Researcher: The target is a bacterial DUF6916 domain-containing protein: MTRLPDYKAFKNNLNSTFTVRPDDGKAIDLELIEVKDLRQDTGQEQQPFSLIFMQKNKDVLLPQQMHELKHEKLGAFQILMVPITPEKDSFIYEVIFN

The starting nanobody, numbered sequentially rather than by an antibody scheme, is: QVKLQESGGGLVQPGESLTLSCAVSVRNLIVYVMGWYRQAPGKQREMVASITNLGYTYYLDSVKGRFTVSRDNTKNTVKLQMNSLKPEDTAIYYCNAILQRNGVFEDYWGQGTQVTVSS

Structure prediction before any mutation:
């Protein structure tokens, strides 16, 4: 499946849990804590947006690369996870769509 | 076609500073995650710093507090301020631009600029 969820799909699942499994690691829970609309009035065909994910467990940092995320309602899909400045007790990631 | 051109490298003494700049030939830089990587002889290339389209940053532990990445989306430039340089920072530094579009990952690299910190 190569179809990605759209802005509204993520917005409707704010604060829900996604799961990712690094290549040889245990499943990691990620909470979707922000969905930001990046649309500019430029006549773009697709709506750009960003997501912020929080990982409470700091045992393993997800490297900046494509990861497969799974969600009970949104299914499985691959996206680029970009680690950003961590919080005291959590790792934080941004995902950019178009 | 995305082209990246690094500048600002050179030879410096320990403790000195350098500013690297990356000019990016794109219509709208704001859609890219930008990064700086480095590769020393005989070592694997490593991410030094990244800055997202919203300005969030990430740094390699060994450069935190010494290096600062920034972007100017109006001039399509990305900069790496390198303070308190050490001999172990000697490497070729590469600018990198990443875009996710329609589930496809696009990854672009510059040719690199040499930074040498004398011992």
């Amino acid at each position: 499946m190569t179809r990605l969820p759209d802005y509204k799909a993520f917005k409707n699942n704010l604060n829900s849990t996604f799961t990712v499994r690094p290549d040889d690691g245990k499943a990691i829970d990620l909470e979707l804590i922000e969905v930001k609309d990046l649309r500019q009035d430029t006549g773009q065909e697709q709506q750009p947006f960003s997501l912020i994910f929080m990982q409470k467990n700091k045992d393993v940092l997800l490297p900046q690369q494509m990861h497969e995320l799974k969600h009970e309602k949104l299914g499985a899909f691959q996206i680029l996870m970009v680690p950003i400045t961590p919080e005291k007790d959590s790792f934080i990631y941004e995902v950019i769509f178009n | 076609q995305v082209k990246l051109q690094e500048s600002g490298g050179g030879l410096v003494q320990p403790g000195e500073s350098l500013t690297l700049s990356c000019a990016v030939s794109v219509r709208n830089l704001i859609v890219y995650v930008m990064g700086w990587y480095r590769q020393a002889p005989g070592k694997q290339r490593e991410m030094v710093a990244s800055i997202t389209n919203l300005g969030y940053t990430y740094y390699l532990d060994s450069v935190k507090g010494r290096f600062t990445v920034s972007r100017d989306n109006t001039k399509n430039t990305v900069k790496l301020q390198m303070n308190s340089l050490k001999p172990e920072d000697t490497a070729i530094y590469y600018c990198n631009a990443i875009l996710q579009r329609n589930g496809v990952f696009e990854d672009y690299w510059g040719q690199g600029t040499q930074v040498t910190v004398s011992s």

All structures and binding effects here are computed, not measured in a laboratory.

Evaluate the effect of Ile98 to Phe on the binder's affinity.

Modeller: Predicted affinity decreases. Ile98, in CDR3, rests against the target's Leu80, and the mutant has no reliable pose. The larger ring may not fit these surroundings.

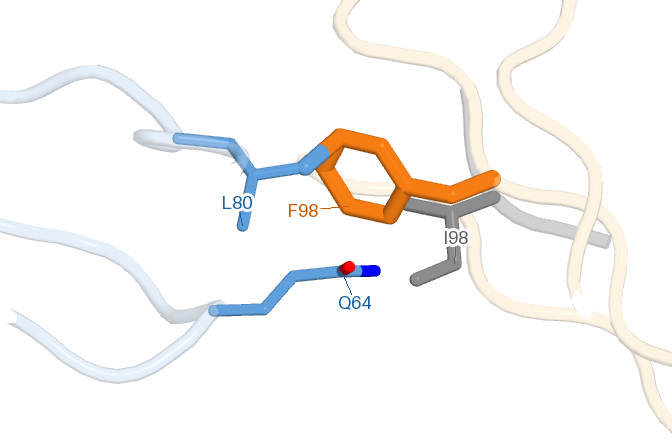
Ile98 to Phe near the target's Gln64 and Leu80, with the old side chain gray, the new one orange and target residues blue. The close-ups each come from a single predicted structure, whose polar contacts are dashed; the text goes by what most predictions agree on, which may be fewer bonds.

Researcher: What happens to binding with Tyr58 to Arg?

Modeller: It is predicted to weaken. This CDR2 tyrosine lies against the target's Pro83 and Ile84. Arginine gives no dependable pose, perhaps because a flexible, charged chain covers that nonpolar patch poorly.

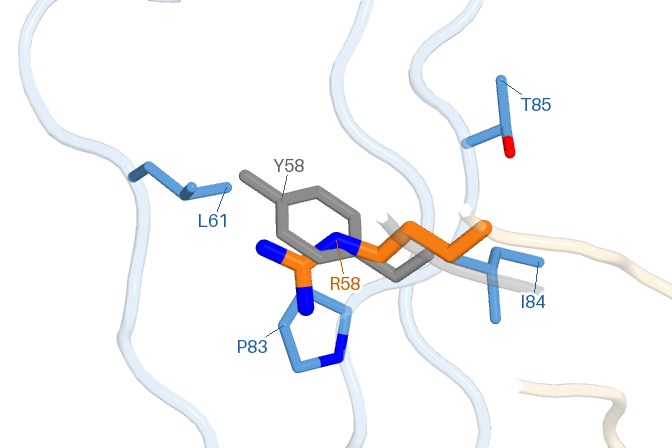
Tyr58 to Arg beside the target's Leu61, Pro83, Ile84 and Thr85.

Researcher: Would Asn53 to Leu with Tyr56 to Arg strengthen the grip?

Modeller: Yes, the modelled grip strengthens, and this mutant becomes the incumbent. In CDR2, Leu53 keeps asparagine's contact with the target's Ile96, now with a nonpolar side chain. Arg56 retains tyrosine's contacts with the target's Ile84 and Glu94 and adds a salt bridge to that glutamate. The binder's Met47 and Ile98 also reach the target's Gln64. Either replacement could be responsible.

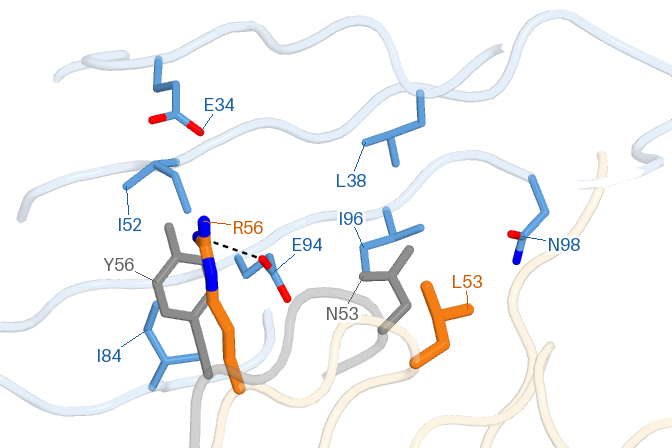
Tyr56 to Arg and Asn53 to Leu, with the target's Ile84, Glu94 and Ile96.

Researcher: Describe how a mutant with Arg56 to Tyr and Gly103 to Trp compares with the incumbent.

Modeller: It is expected to bind more weakly, and its placement is uncertain. Tyrosine cannot form the salt bridge to the target's Glu94, while tryptophan adds bulk where CDR3 only grazed the target's Leu4. The two effects cannot be separated.

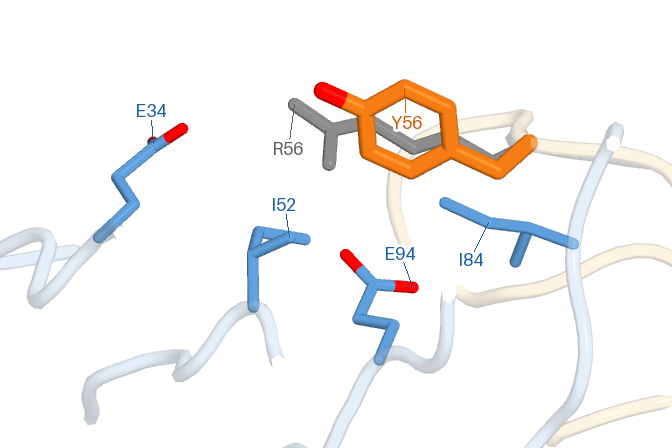
Arg56 to Tyr near the target's Glu34, Ile52, Ile84 and Glu94.

Researcher: Evaluate Thr57 to Ser together with Tyr58 to Leu.

Modeller: Computed affinity decreases. Ser57 preserves the hydrogen bonds to the target's Thr85, including the pairing between backbones. Leu58 still meets the target's Pro83 and Ile84 but loses tyrosine's contact with Leu61. That shorter reach is a plausible cause, though serine may contribute.

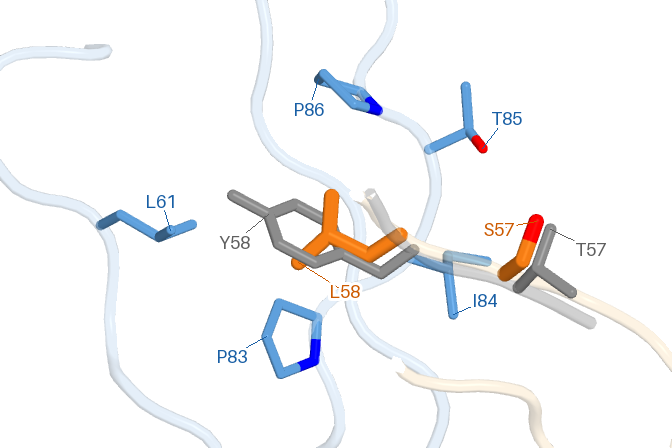
Tyr58 to Leu and Thr57 to Ser, with the target's Leu61, Pro83, Ile84 and Thr85.

Researcher: What happens if we go with Leu53 to Phe and Phe105 to Gln?

Modeller: Predicted binding gets much weaker, with no trustworthy pose. Leu53 sat against the target's Ile96, and Phe105 in CDR3 covered its Met66 and Leu80. Crowding at the first site or a polar amide on the greasy second site could explain it.

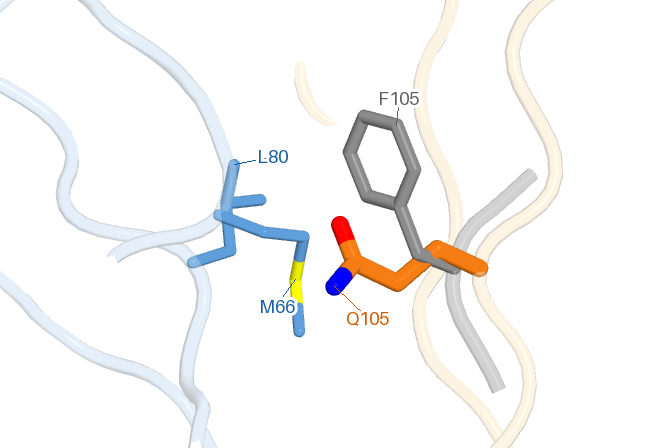
Phe105 to Gln, laid onto the earlier design's pose, by the target's Met66 and Leu80.

Researcher: Would Ile98 to Phe strengthen the present incumbent's grip?

Modeller: No, the predicted grip weakens greatly. Ile98 now touches the target's Gln64 as well as Leu80, and the mutant finds no convincing placement. Space may again be the difficulty.

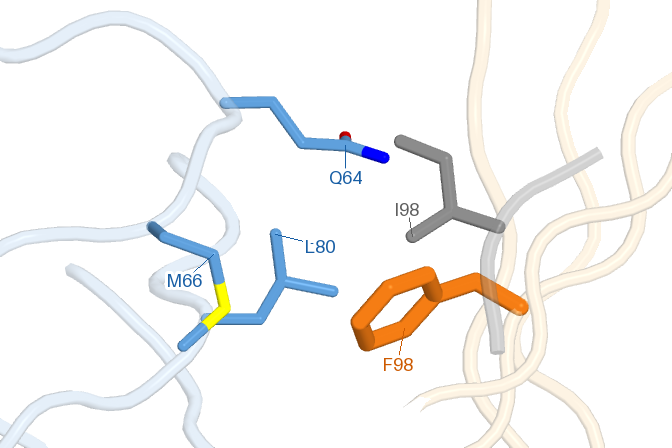
Ile98 to Phe near the target's Gln64, Met66 and Leu80.

Researcher: How does Ser50 to Thr with Leu53 to Ile compare?

Modeller: It binds more weakly in the prediction, and the pose is unresolved. In CDR2, Ser50 hydrogen-bonded to the target's Gln64, while Leu53 met its Ile96. Both replacements add branching next to the backbone, which might disturb those contacts.

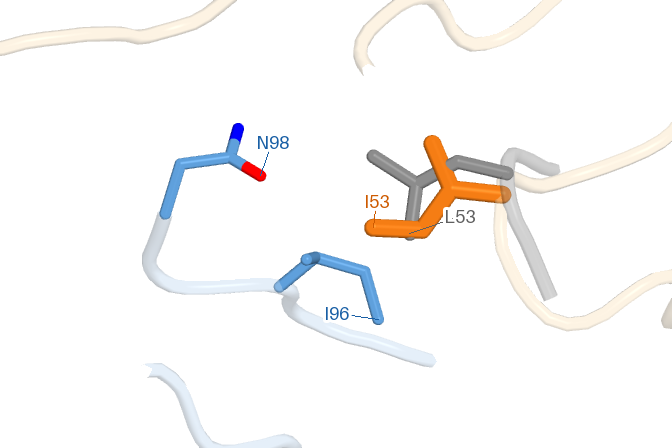
Leu53 to Ile beside the target's Ile96 and Asn98.

Researcher: Evaluate the effect of Ile30 to Pro.

Modeller: Predicted affinity falls sharply. Ile30, in CDR1, has no lasting target contact, so lost contacts cannot explain why the pose becomes unreliable. Proline restricts the backbone and might alter the loop in this sequence.

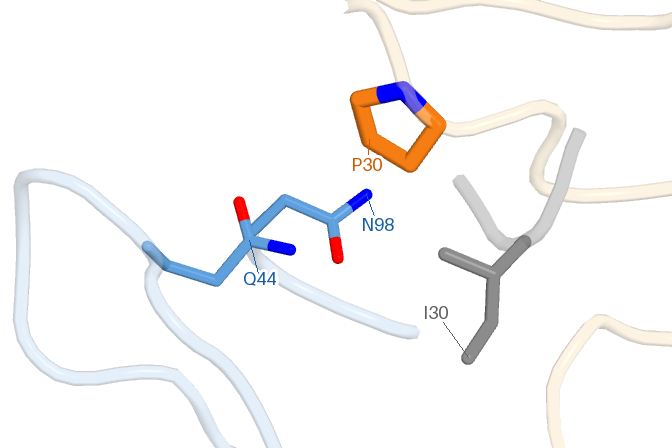
Ile30 to Pro, laid onto the earlier design's pose, near the target's Gln44 and Asn98.

Researcher: What happens with Ile30 to Pro plus Gly103 to Ala?

Modeller: Modelled binding improves, and both replacements carry forward. Pro30 brushes the target's Asn98, while Ala103 loses glycine's faint contact with its Leu4. The binder's Leu54 regains the target's Glu94, and Leu53 leaves the target's Ile96. These shifts hardly explain the reversal. Alanine makes the difference from proline alone, perhaps by limiting CDR3 flexibility, but it is not tested by itself.

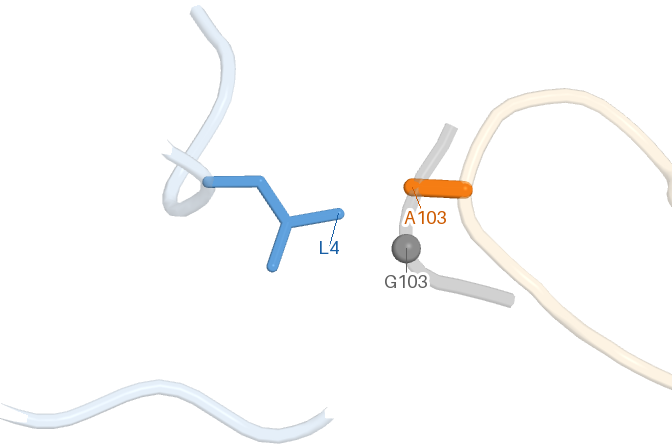
Gly103 to Ala near the target's Leu4.

Researcher: Would Phe105 to Ile tighten the hold?

Modeller: Yes, it is predicted to, giving a new incumbent. Isoleucine covers the target's Met66 and Leu80 as phenylalanine did, so a compact, branched hydrophobe may fit better there. The binder's Lys64 gains contact with the target's Thr85, while the binder's Thr57 loses a hydrogen bond to it but keeps the backbone pairing.

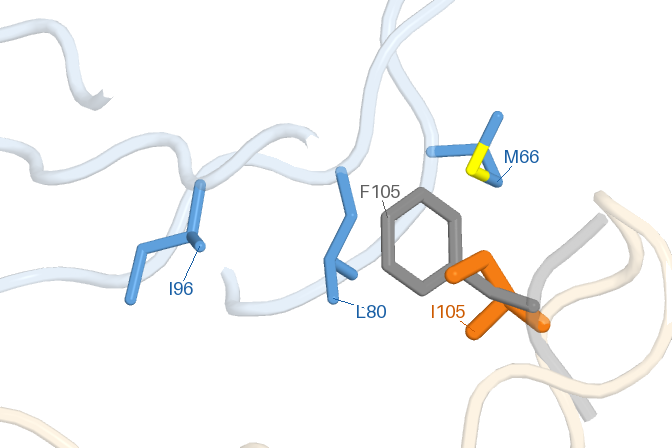
Phe105 to Ile with the target's Met66, Leu80 and Ile96.

Researcher: Describe how the Leu54 to Tyr mutant binds relative to the incumbent.

Modeller: Much more weakly, by prediction. Both side chains at this CDR2 position contact the target's Leu38 and Ile96, so the contacts leave the drop unexplained. A long ring with a hydroxyl may suit that nonpolar site less well.

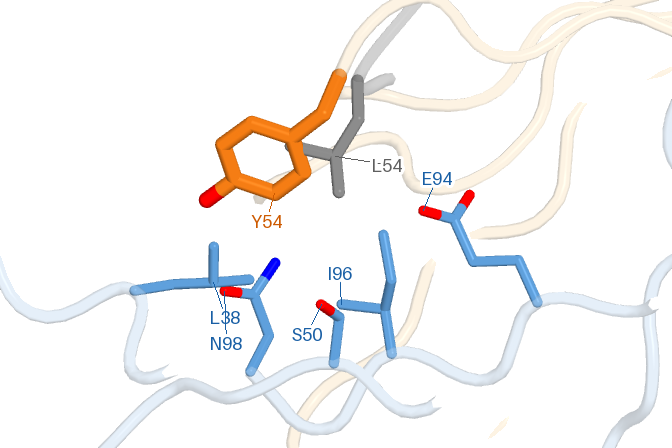
Leu54 to Tyr among the target's Leu38, Ser50, Glu94 and Ile96.

Researcher: Evaluate the effect of Tyr32 to Leu.

Modeller: Computed affinity increases, and Leu32 is kept. The CDR1 tyrosine pressed against the target's Leu80 and Ile96 and hydrogen-bonded to the Ile96 backbone. Leucine gives up that bond and only skims them. However, the binder's Pro30, Val33 and Thr52 now settle against the target's Asn98, Gln64 and Val82 respectively, although the binder's Lys64 loses its contact. Removing bulk may let the neighbours sit closer.

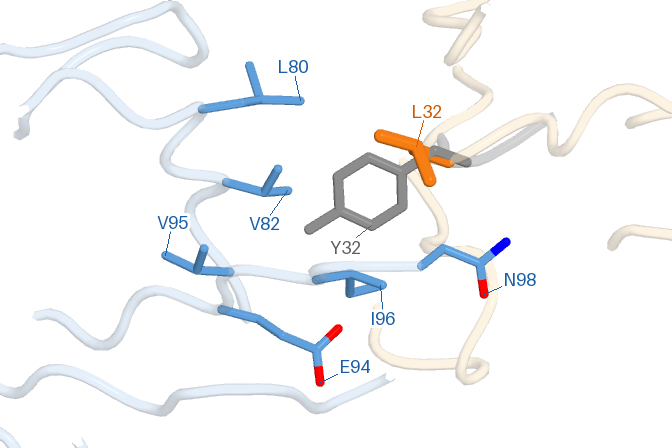
Tyr32 to Leu near the target's Leu80, Val82, Ile96 and Asn98.

Researcher: What happens to binding with Tyr58 to Asp?

Modeller: It is expected to get far weaker, and no clear pose emerges. A short, charged side chain presumably cannot replace the ring spanning the target's Leu61, Pro83 and Ile84.

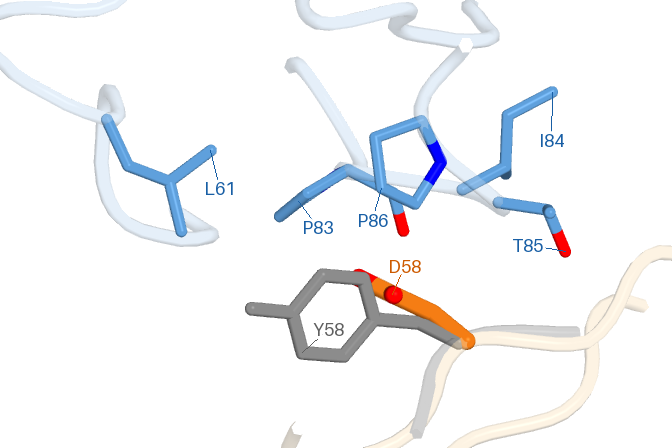
Tyr58 to Asp, laid onto the earlier design's pose, by the target's Leu61, Pro83 and Ile84.

Researcher: Would Ile98 to Phe strengthen the grip in this background?

Modeller: Yes, here predicted binding strengthens, and Phe98 joins the incumbent. It keeps isoleucine's contacts with the target's Gln64 and Leu80. The binder's Leu32, Met47 and Gln100 gain packing against the target's Leu80, Gln64 and Phe97 respectively. Binder positions 32 and 105, which also border the target's Leu80, have both shed aromatic rings since the earlier attempts. That may make room, though Pro30 and Ala103 are also new.

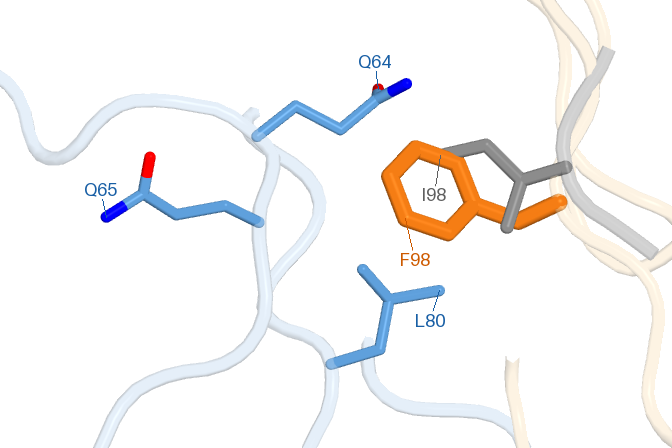
Ile98 to Phe with the target's Gln64, Gln65 and Leu80.

Researcher: How does Arg56 to Ile with Asn102 to Leu compare?

Modeller: Its modelled binding is far weaker. Ile56 still touches the target's Ile84 and Glu94, but the salt bridge is gone. In CDR3, Leu102 grazes the target's Phe97, as asparagine did, and also its Gln46. The binder's Met47 loses the target's Pro83. The missing charge is the likeliest cause, but it is not isolated.

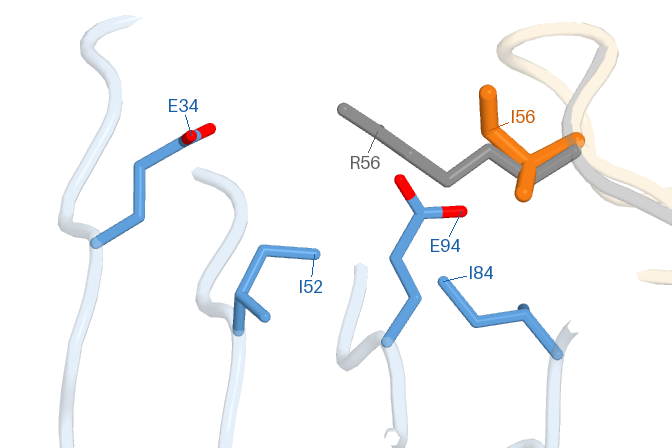
Arg56 to Ile near the target's Glu34, Ile52, Ile84 and Glu94.

Researcher: Evaluate the effect of Ile105 to Met.

Modeller: Predicted affinity decreases. Methionine keeps the target's Met66 but lets go of Leu80. The binder's Leu32, Met47 and Phe98 also lose packing against the target's Leu80, Pro83 and Gln64 respectively. Isoleucine's branched shape seems to support this cluster better than a flexible chain.

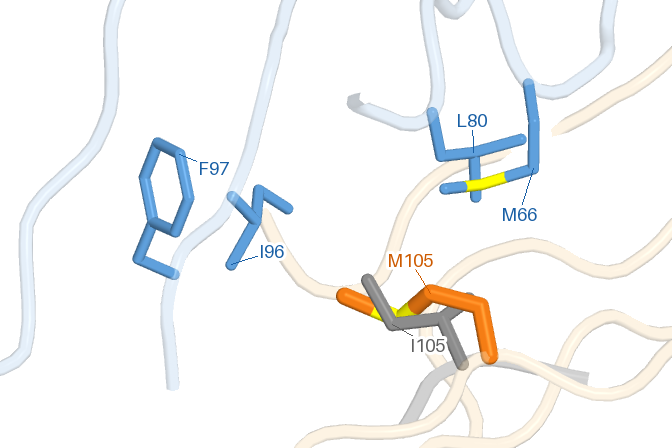
Ile105 to Met with the target's Met66, Leu80, Ile96 and Phe97.

Researcher: What happens if we go with Ala103 to Trp?

Modeller: Computed binding is roughly unchanged, so alanine stays. Tryptophan lies against the target's Gln46 and Phe97, where alanine only brushed Phe97. The site apparently tolerates bulk without rewarding it.

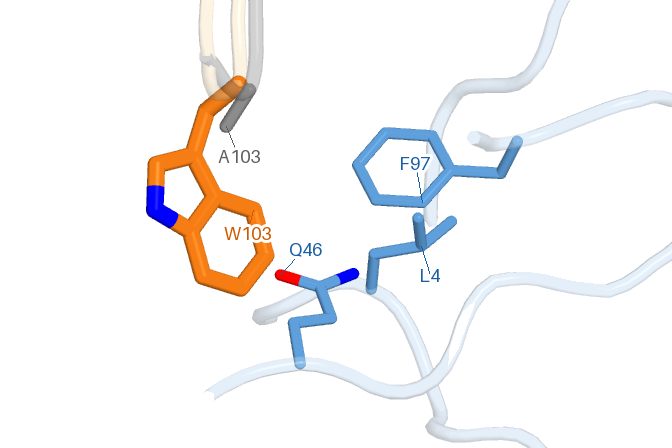
Ala103 to Trp near the target's Leu4, Gln46 and Phe97.

Researcher: Would Gln100 to Trp strengthen the grip?

Modeller: No, the predicted grip is much weaker. This CDR3 glutamine nestles against the target's Phe97 and Asn98 and hydrogen-bonds to the Asn98 backbone. Tryptophan holds no lasting contact. The binder's Tyr58 picks up the target's Pro86, but Leu32 loses the target's Leu80. A slim polar side chain appears to anchor the loop where a large ring cannot.

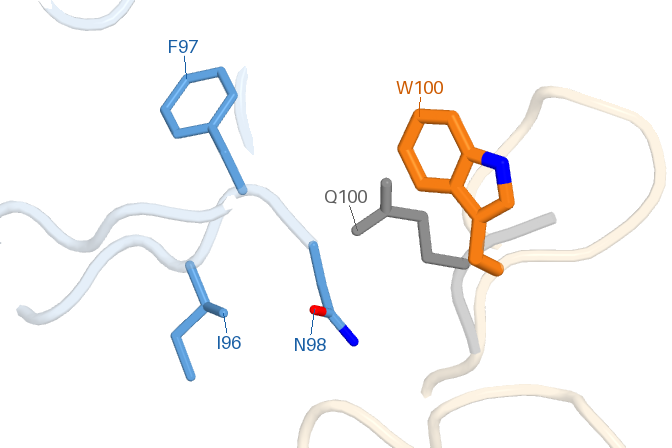
Gln100 to Trp beside the target's Ile96, Phe97 and Asn98.

Researcher: Which design is best overall?

Modeller: The incumbent carrying Pro30, Leu32, Leu53, Arg56, Phe98, Ala103 and Ile105. It has a confidently modelled interface and is predicted to bind far better than the start.

Its sequence is: QVKLQESGGGLVQPGESLTLSCAVSVRNLPVLVMGWYRQAPGKQREMVASITLLGRTYYLDSVKGRFTVSRDNTKNTVKLQMNSLKPEDTAIYYCNAFLQRNAVIEDYWGQGTQVTVSS

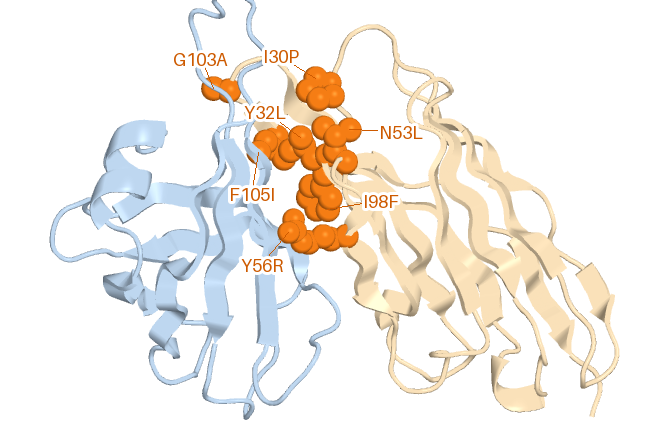
The final complex, with the target pale blue, the binder pale orange and side chains that differ from the start as orange spheres.

Researcher: What does this target want from a binder?

Modeller: The predictions favor well-fitted hydrophobic side chains on its strands, held by polar anchors. Around the target's Leu80, they favor the binder's Leu32, Phe98 and Ile105 together, with Ile105 also covering the target's Met66. The binder's Val33 and framework Met47 support this by meeting the target's Gln64.

In CDR2, they favor leucine at 54 against the target's Leu38 and Ile96, and tyrosine at 58 across its Leu61, Pro83 and Ile84. The anchors are the binder's Arg56 and Thr52 at the target's Glu94, Thr57 pairing with the backbone of the target's Thr85, and Gln100 bonding to the backbone of the target's Asn98.

On the binder, the predictions argue against charge at 58, tyrosine at 54, tryptophan at 100, methionine at 105 and, less certainly, losing the positive charge at 56. Context matters too: Pro30 is favored only alongside Ala103, and Phe98 only in the background where its neighbours are smaller.